The starting design was a 92-residue minibinder whose three helices lay against strands and loops of its target, a redoxin domain-containing protein from Alphaproteobacteria.

Target sequence: MVSGTPQSSYIVVDGISLPLNRTPPTPGAVVVGPQRGPRVVLTMPTFDGYDPLPAQSFSEAAEVSSQSWLCLAVSLDYPPIREAWGETAGWLAPAVDFADFKEQFGVFAPRLGLLVPALFVIDTSDRLLYCEVVNALDAKVDFNAAREVLLG

Starting binder sequence: SVEEDIRELLEQLARLVKTLRRLAMKQLEVRRAKGDASPEVLEYIIRSLAQIIANLTKMYAEDIAEAIAEGGKGTREERRARRLERWARRAR

The two are predicted to dock like this:
Amino acid sequence: MVSGTPQSSYIVVDGISLPLNRTPPTPGAVVVGPQRGPRVVLTMPTFDGYDPLPAQSFSEAAEVSSQSWLCLAVSLDYPPIREAWGETAGWLAPAVDFADFKEQFGVFAPRLGLLVPALFVIDTSDRLLYCEVVNALDAKVDFNAAREVLLG
Amino acid sequence: SVEEDIRELLEQLARLVKTLRRLAMKQLEVRRAKGDASPEVLEYIIRSLAQIIANLTKMYAEDIAEAIAEGGKGTREERRARRLERWARRAR
């Protein structure tokens, strides 16, 4: 079963459309990285000042699910910023191979040098089950829809 | 015209810089409120912002040079469409 949100290959900042490095993948696609196994990947331009409570509720649900879902936080932040947020939210904040990551996930805006807010759910076979890419820097992903996929 | 295109590009640059500065200021405000102002972290935030702005300025300078070279040919909408297509191609 695959589901997802319509994809955008641009981010809009103050009325200016800036391209992403590629069109993000849609559910059903094969997406490799940043780690193996069933995983949820959250991208943000920065985690500093991002409310950890919705993500914490999500990671707690993932922990008690029937699979060993990894919750992974990815940004181009200075690593201690991302790591501190991850500690609070219960998400891992691994170093990623950025070249590989941007080619697989398509959530990098080259003109800004930032990742856009996005949420991916990927199964053990590297199949994308859920994708939400938010086309505004200050908008938030919706963990509720992803939680349904995680629990289903 | 060329002059219209240059003005538009400079206005976009200014708006993007303002947005990026606001993002960085939010980070600094959060840390000040928490009393967590490690000099190393603050330096990285500022240096990262400076690097992003420098790269953005370089890209817009290239866009301005291209607008000058094109000489204002076509309608304003046609010129914007060509620029957006170039941006998308280069983003890959």

All structures and outcomes here were computed rather than measured, and real binding may differ.

On helix 1, binder Q12, R15, L16 and T19 covered the target's V13, D14, I16 and L18, while binder Q27 and R31 reached the target loop bearing T46 and D48. Helix 2 set V41 and Y44 against target Y78, I52 against target L112 and L114, and L56, M59 and D63 against target R111. From helix 3, W87 and A91 rested on target P19. Each mutant was made from, and compared with, the best design so far, called the working design.

I45K+L56E probably made no difference to predicted binding. On helix 2, K45 formed salt bridges with target D48 and D77, and E56 formed one with target R111. However, binder D63 lost its own bridge to R111 and binder Q27 its hydrogen bond to target T46, so gains and losses may have cancelled. The starting design was retained.

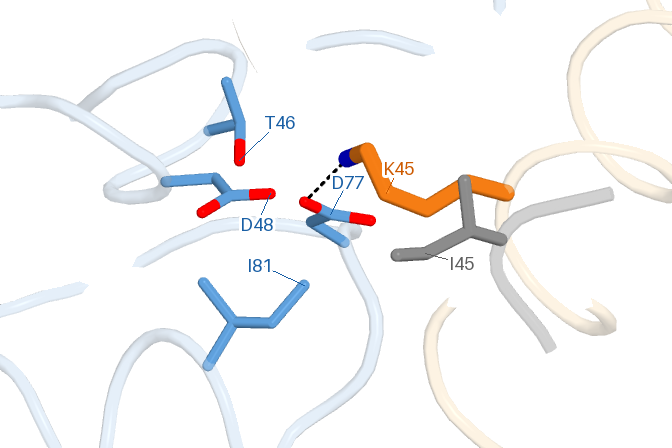
I45K, with the old side chain in gray, the new one in orange, and target T46, D48, D77 and I81 in blue. These views use one predicted model apiece and draw its polar contacts as dashes; some don't hold up in repeat predictions, and the text doesn't count them.

In silico, the affinity of L23Y+D63E declined, and the pair was discarded. Y23 kept the leucine's contact with target T46 and added P45, but E63 lost the salt bridge to target R111. The extra methylene may have misplaced the charge, although the bulky tyrosine could also have been responsible.

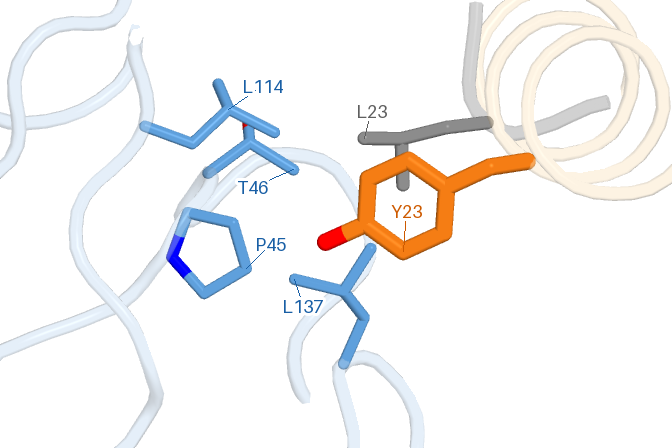
L23Y beside target P45, T46, L114 and L137.

For I45M+A88P, the predicted change in binding was a large decrease. Light contacts with target D48 and P19 disappeared, and binder L23 and Q27 came away from target T46. Proline lacks the amide hydrogen that helical bonding uses and may have distorted helix 3, but its effect was not isolated. Neither mutation was kept.

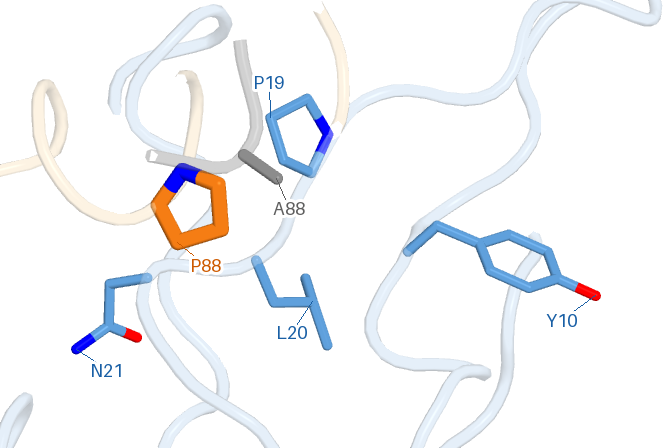
A88P near target Y10, P19, L20 and N21.

Mutant R21I had higher predicted affinity and became the working design. Neither side chain at this helix 1 position made steady contact with the target. Elsewhere, binder Q27 gained a hydrogen bond to target D48, and binder L20 lost contact with target L112. The benefit was presumably indirect, and the contacts do not clearly explain it.

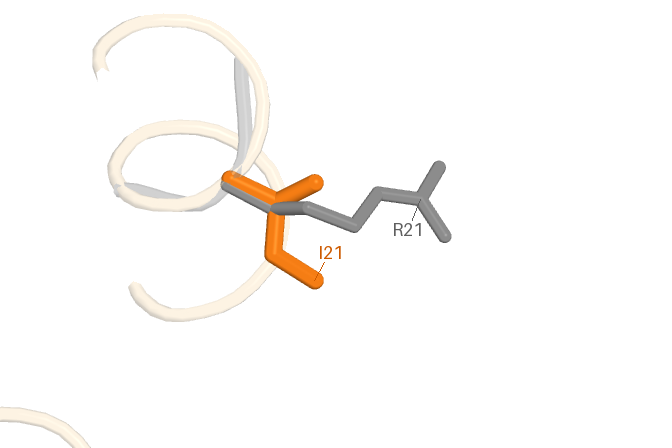
R21I, with no target residue close enough to be drawn.

Q12A+E40Q was expected to impair binding severely and was rejected. A12 still lay against target I16, whereas Q40 lost the glutamate's slight contact with target Y78. Packing was also lost at binder K26, Q27 and W87, which suggests a wider shift in fit that cannot be assigned to either mutation.

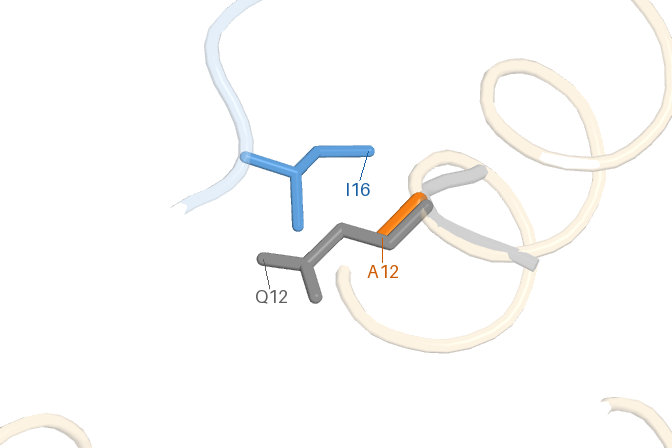
Q12A next to target I16.

The computed affinity of A88V was on par with that of the working design, which stayed unchanged. Alanine had only grazed target P19, while valine reached from helix 3 to both Y10 and P19 of the target. A small branched side chain apparently fitted here without adding much.

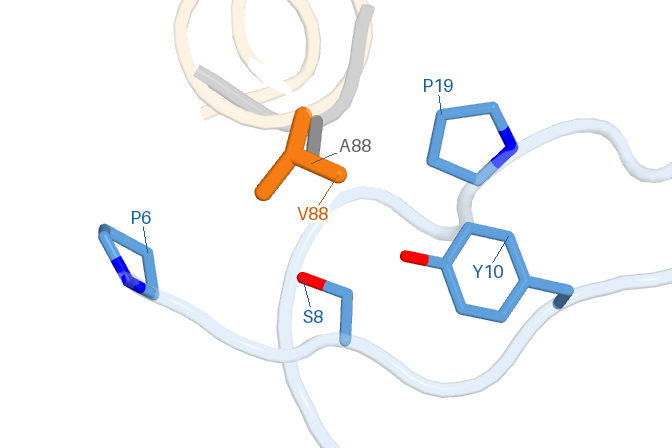
A88V among target P6, S8, Y10 and P19.

Y44W+L84Y brought an increase in predicted binding, and both mutations joined R21I in the working design. W44 gave up the tyrosine's hydrogen bond to the backbone of target L76 but stayed against target D77 and Y78. On helix 3, Y84 covered target S17 and P19, where leucine had scarcely reached S17. The larger aromatic side chains plausibly buried more surface, though their separate contributions are unknown.

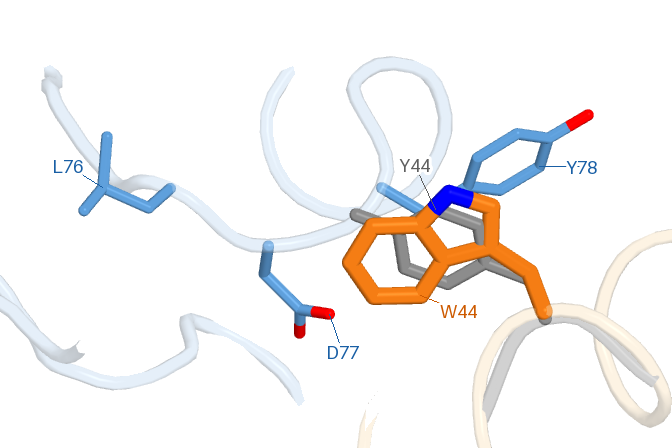
Y44W against target L76, D77 and Y78.

Mutant R31Q+R92V was similar to the working design in modelled affinity and was not adopted. Q31 replaced the salt bridge to target D48 with a hydrogen bond and packing, suggesting that a neutral donor could also serve this aspartate. The binder's terminal residue only brushed target N21, whether arginine or valine.

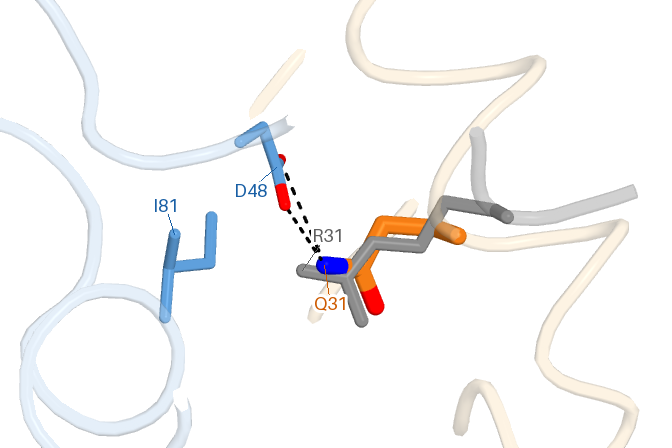
R31Q with target D48 and I81.

Y60F was predicted to be neutral and was left out. The helix 2 tyrosine had lightly touched target I16, L18 and R111, and phenylalanine kept only the last of these contacts. The hydroxyl therefore seemed to contribute little.

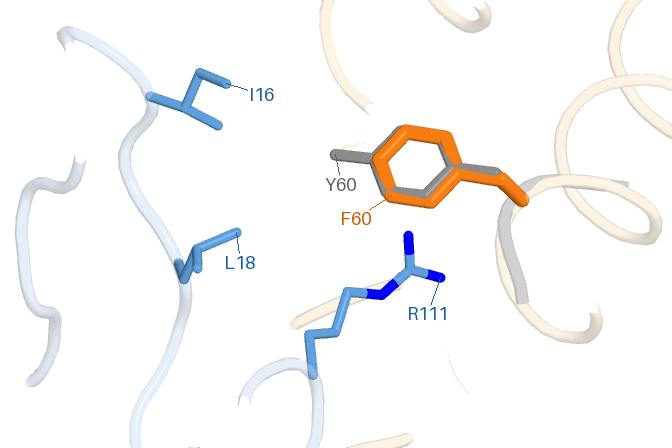
Y60F near target I16, L18 and R111.

In the calculations, the affinity of Q12E+A88L fell below that of the working design, so both mutations were dropped. E12 still met target I16, and L88, despite its size, made no more than alanine's faint contact with target P19. These nearly unchanged contacts leave the decline unexplained.

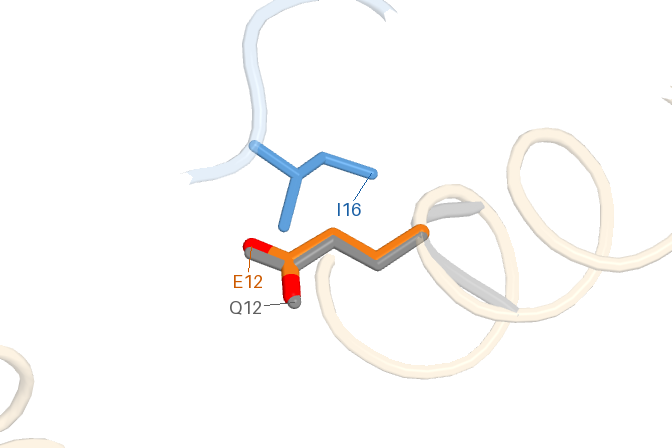
Q12E beside target I16.

For L16V, essentially no change in binding was predicted, and leucine stayed. The shorter valine held on to target V13 and L18 but lost target I16, while binder R15 gained a salt bridge to target D14. This hydrophobic patch appeared to accept either aliphatic side chain.

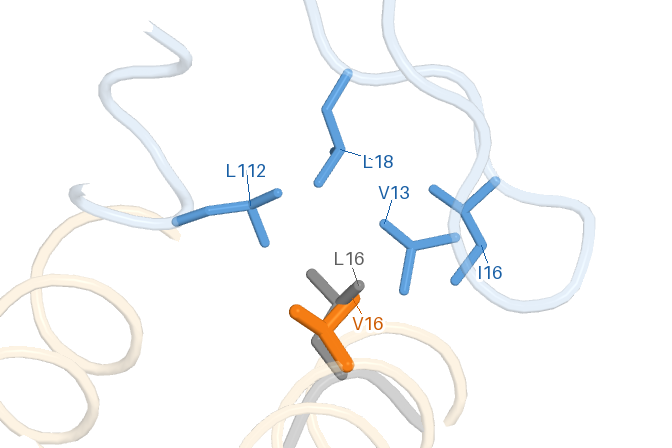
L16V facing target V13, I16, L18 and L112.

Mutant R15K had about the same expected affinity as the working design and was set aside. Lysine preserved the positive charge and the packing against target D14 and I16, but not the hydrogen bond to the D14 backbone. That bond was apparently dispensable.

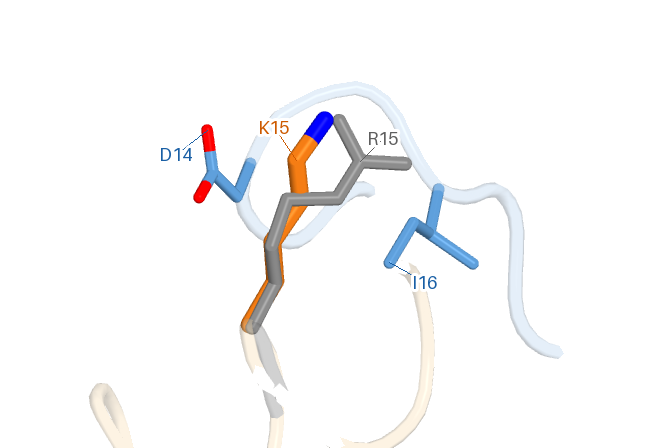
R15K alongside target D14 and I16.

W87Y+A88F was predicted to weaken binding greatly and was rejected. Y87 kept target P19 and R111, even hydrogen-bonding to the latter, but lost the tryptophan's contact with target L18. F88 met target S9 instead of P19. Binder Y84 also left target S17, and binder A91 left target P19, so one or both mutations may have unseated helix 3.

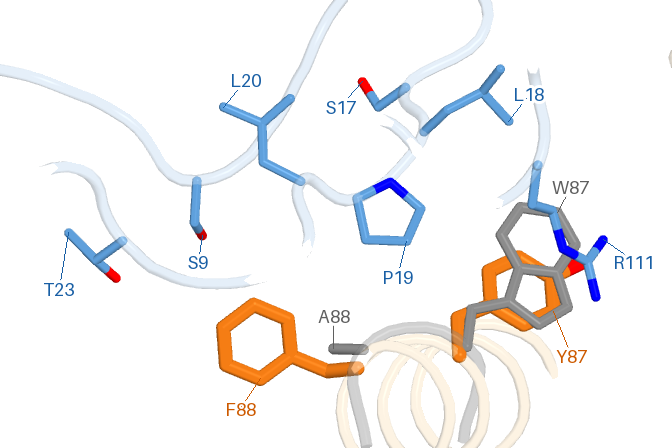
W87Y+A88F with target residues including S9, S17, L18, P19 and R111.

In silico, L16V+R92Q roughly matched the affinity of the working design and did not replace it. V16 again kept target V13 and L18 while losing I16, and Q92 stayed at the fringe of target N21. The result reinforced the impression that both binder positions were tolerant.

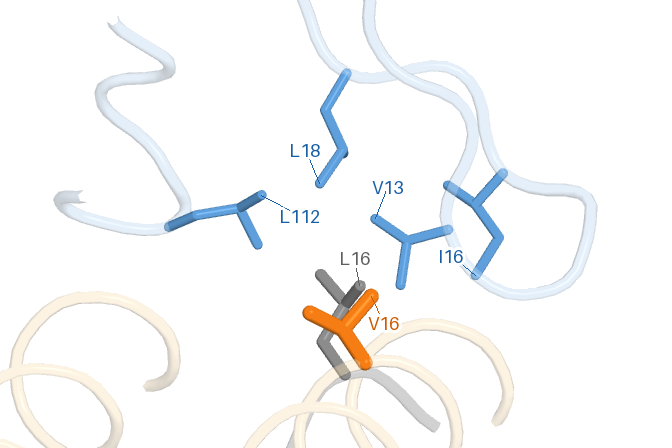
L16V, from the double mutant, with target V13, I16, L18 and L112.

R15Y+V30Y produced no clear change in computed binding and was not carried forward. Y15 lay against target D14 but lost both the backbone hydrogen bond and the contact with target I16. Y30 settled onto target D48 and G49, which valine had only skimmed. A gain at one site on helix 1 may have offset a loss at the other.

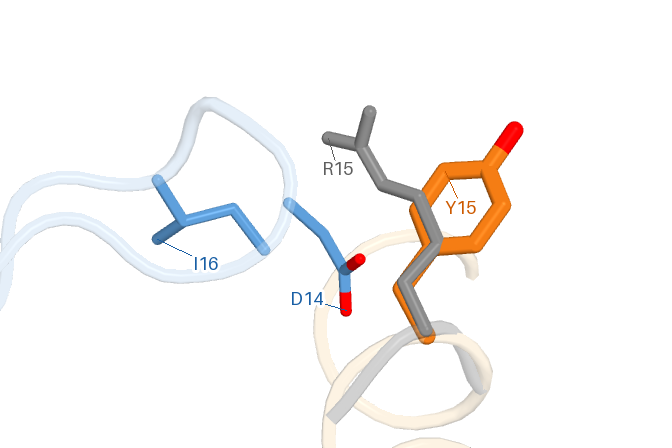
R15Y next to target D14 and I16.

Mutant M59E had lower predicted affinity, so methionine was retained. Glutamate kept the contact with target R111 and added a salt bridge, but binder R90 now brought a like charge close to that arginine. This repulsion, or the cost of stripping water from a carboxylate, may have outweighed the new ion pair.

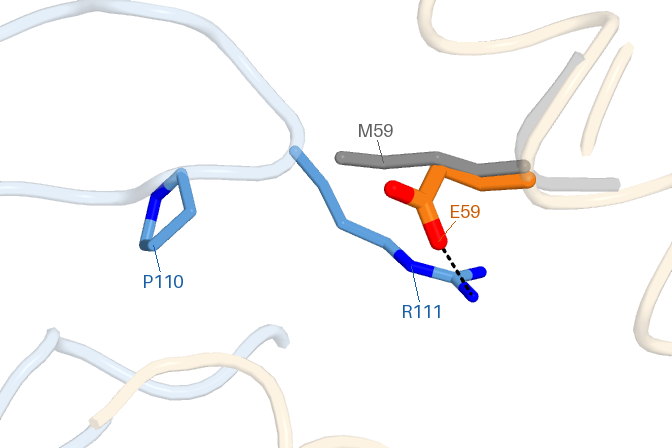
M59E beside target P110 and R111.

I52R+A88V was a probable improvement in modelled binding and became the working design. I52 had by now only marginal contact with target L112, G113 and L114, whereas R52 lay along all three and hydrogen-bonded to the G113 backbone. Arginine can suit such a loop because its aliphatic stem meets leucines while its tip bonds to a carbonyl. V88 packed against target P19, and binder N55 and M59 gained contacts with target P110. Since A88V alone had been neutral in an earlier design, I52R was the likelier cause.

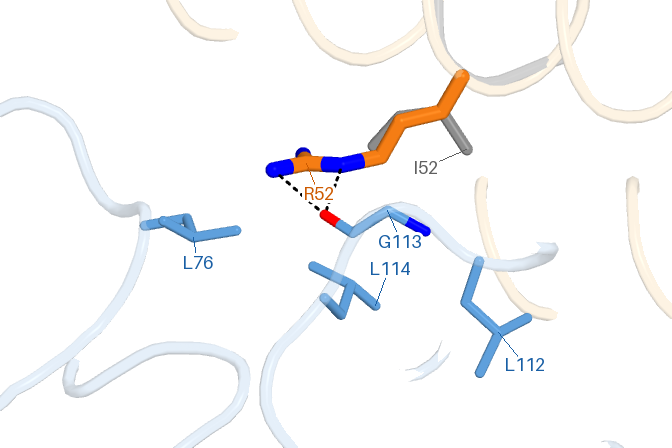
I52R with target L76, L112, G113 and L114.

The best design overall was thus R21I+Y44W+I52R+L84Y+A88V. It was predicted to bind far better than the starting design, and its interface was modelled with confidence.

Final binder sequence: SVEEDIRELLEQLARLVKTLIRLAMKQLEVRRAKGDASPEVLEWIIRSLAQRIANLTKMYAEDIAEAIAEGGKGTREERRARRYERWVRRAR

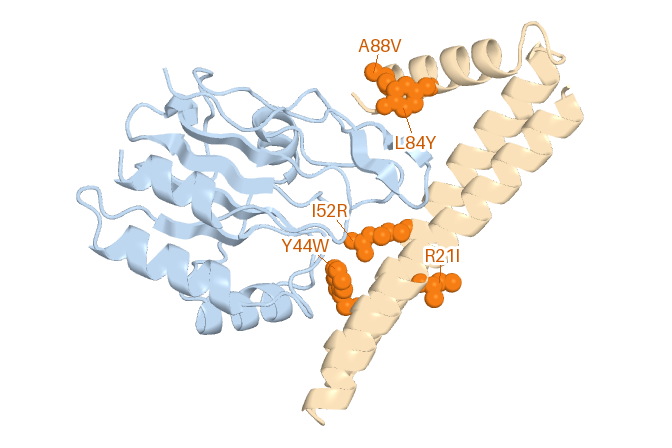
The final complex, with the target in pale blue, the binder in pale orange and the side chains that differ from the start as orange spheres.

Against this target, the predictions favored a binder that engaged with all three helices. Helix 1 called for an aliphatic residue at 16 against target V13 and L18, and for hydrogen-bond donors at 27 and 31 toward target D48, with isoleucine preferred to arginine at the noncontacting position 21. Helix 2 did best with an aromatic residue at 44 on target Y78, arginine at 52 along the target's L112 to L114 loop, and M59 and D63 around target R111. Helix 3 did best with Y84, W87 and a small residue at 88, alanine or valine, gathered around target P19. Binder positions 15, 60 and 92 tolerated the substitutions tried.

The predictions disfavored glutamate at binder position 59. They also argued against replacing binder Q12 or W87, enlarging binder L23 or D63, and placing proline, leucine or phenylalanine at 88, although each of these warnings came only from double mutants. Added salt bridges did not by themselves raise predicted affinity, and the gains made directly at the interface came with broader packing and with hydrogen bonds to the target's backbone.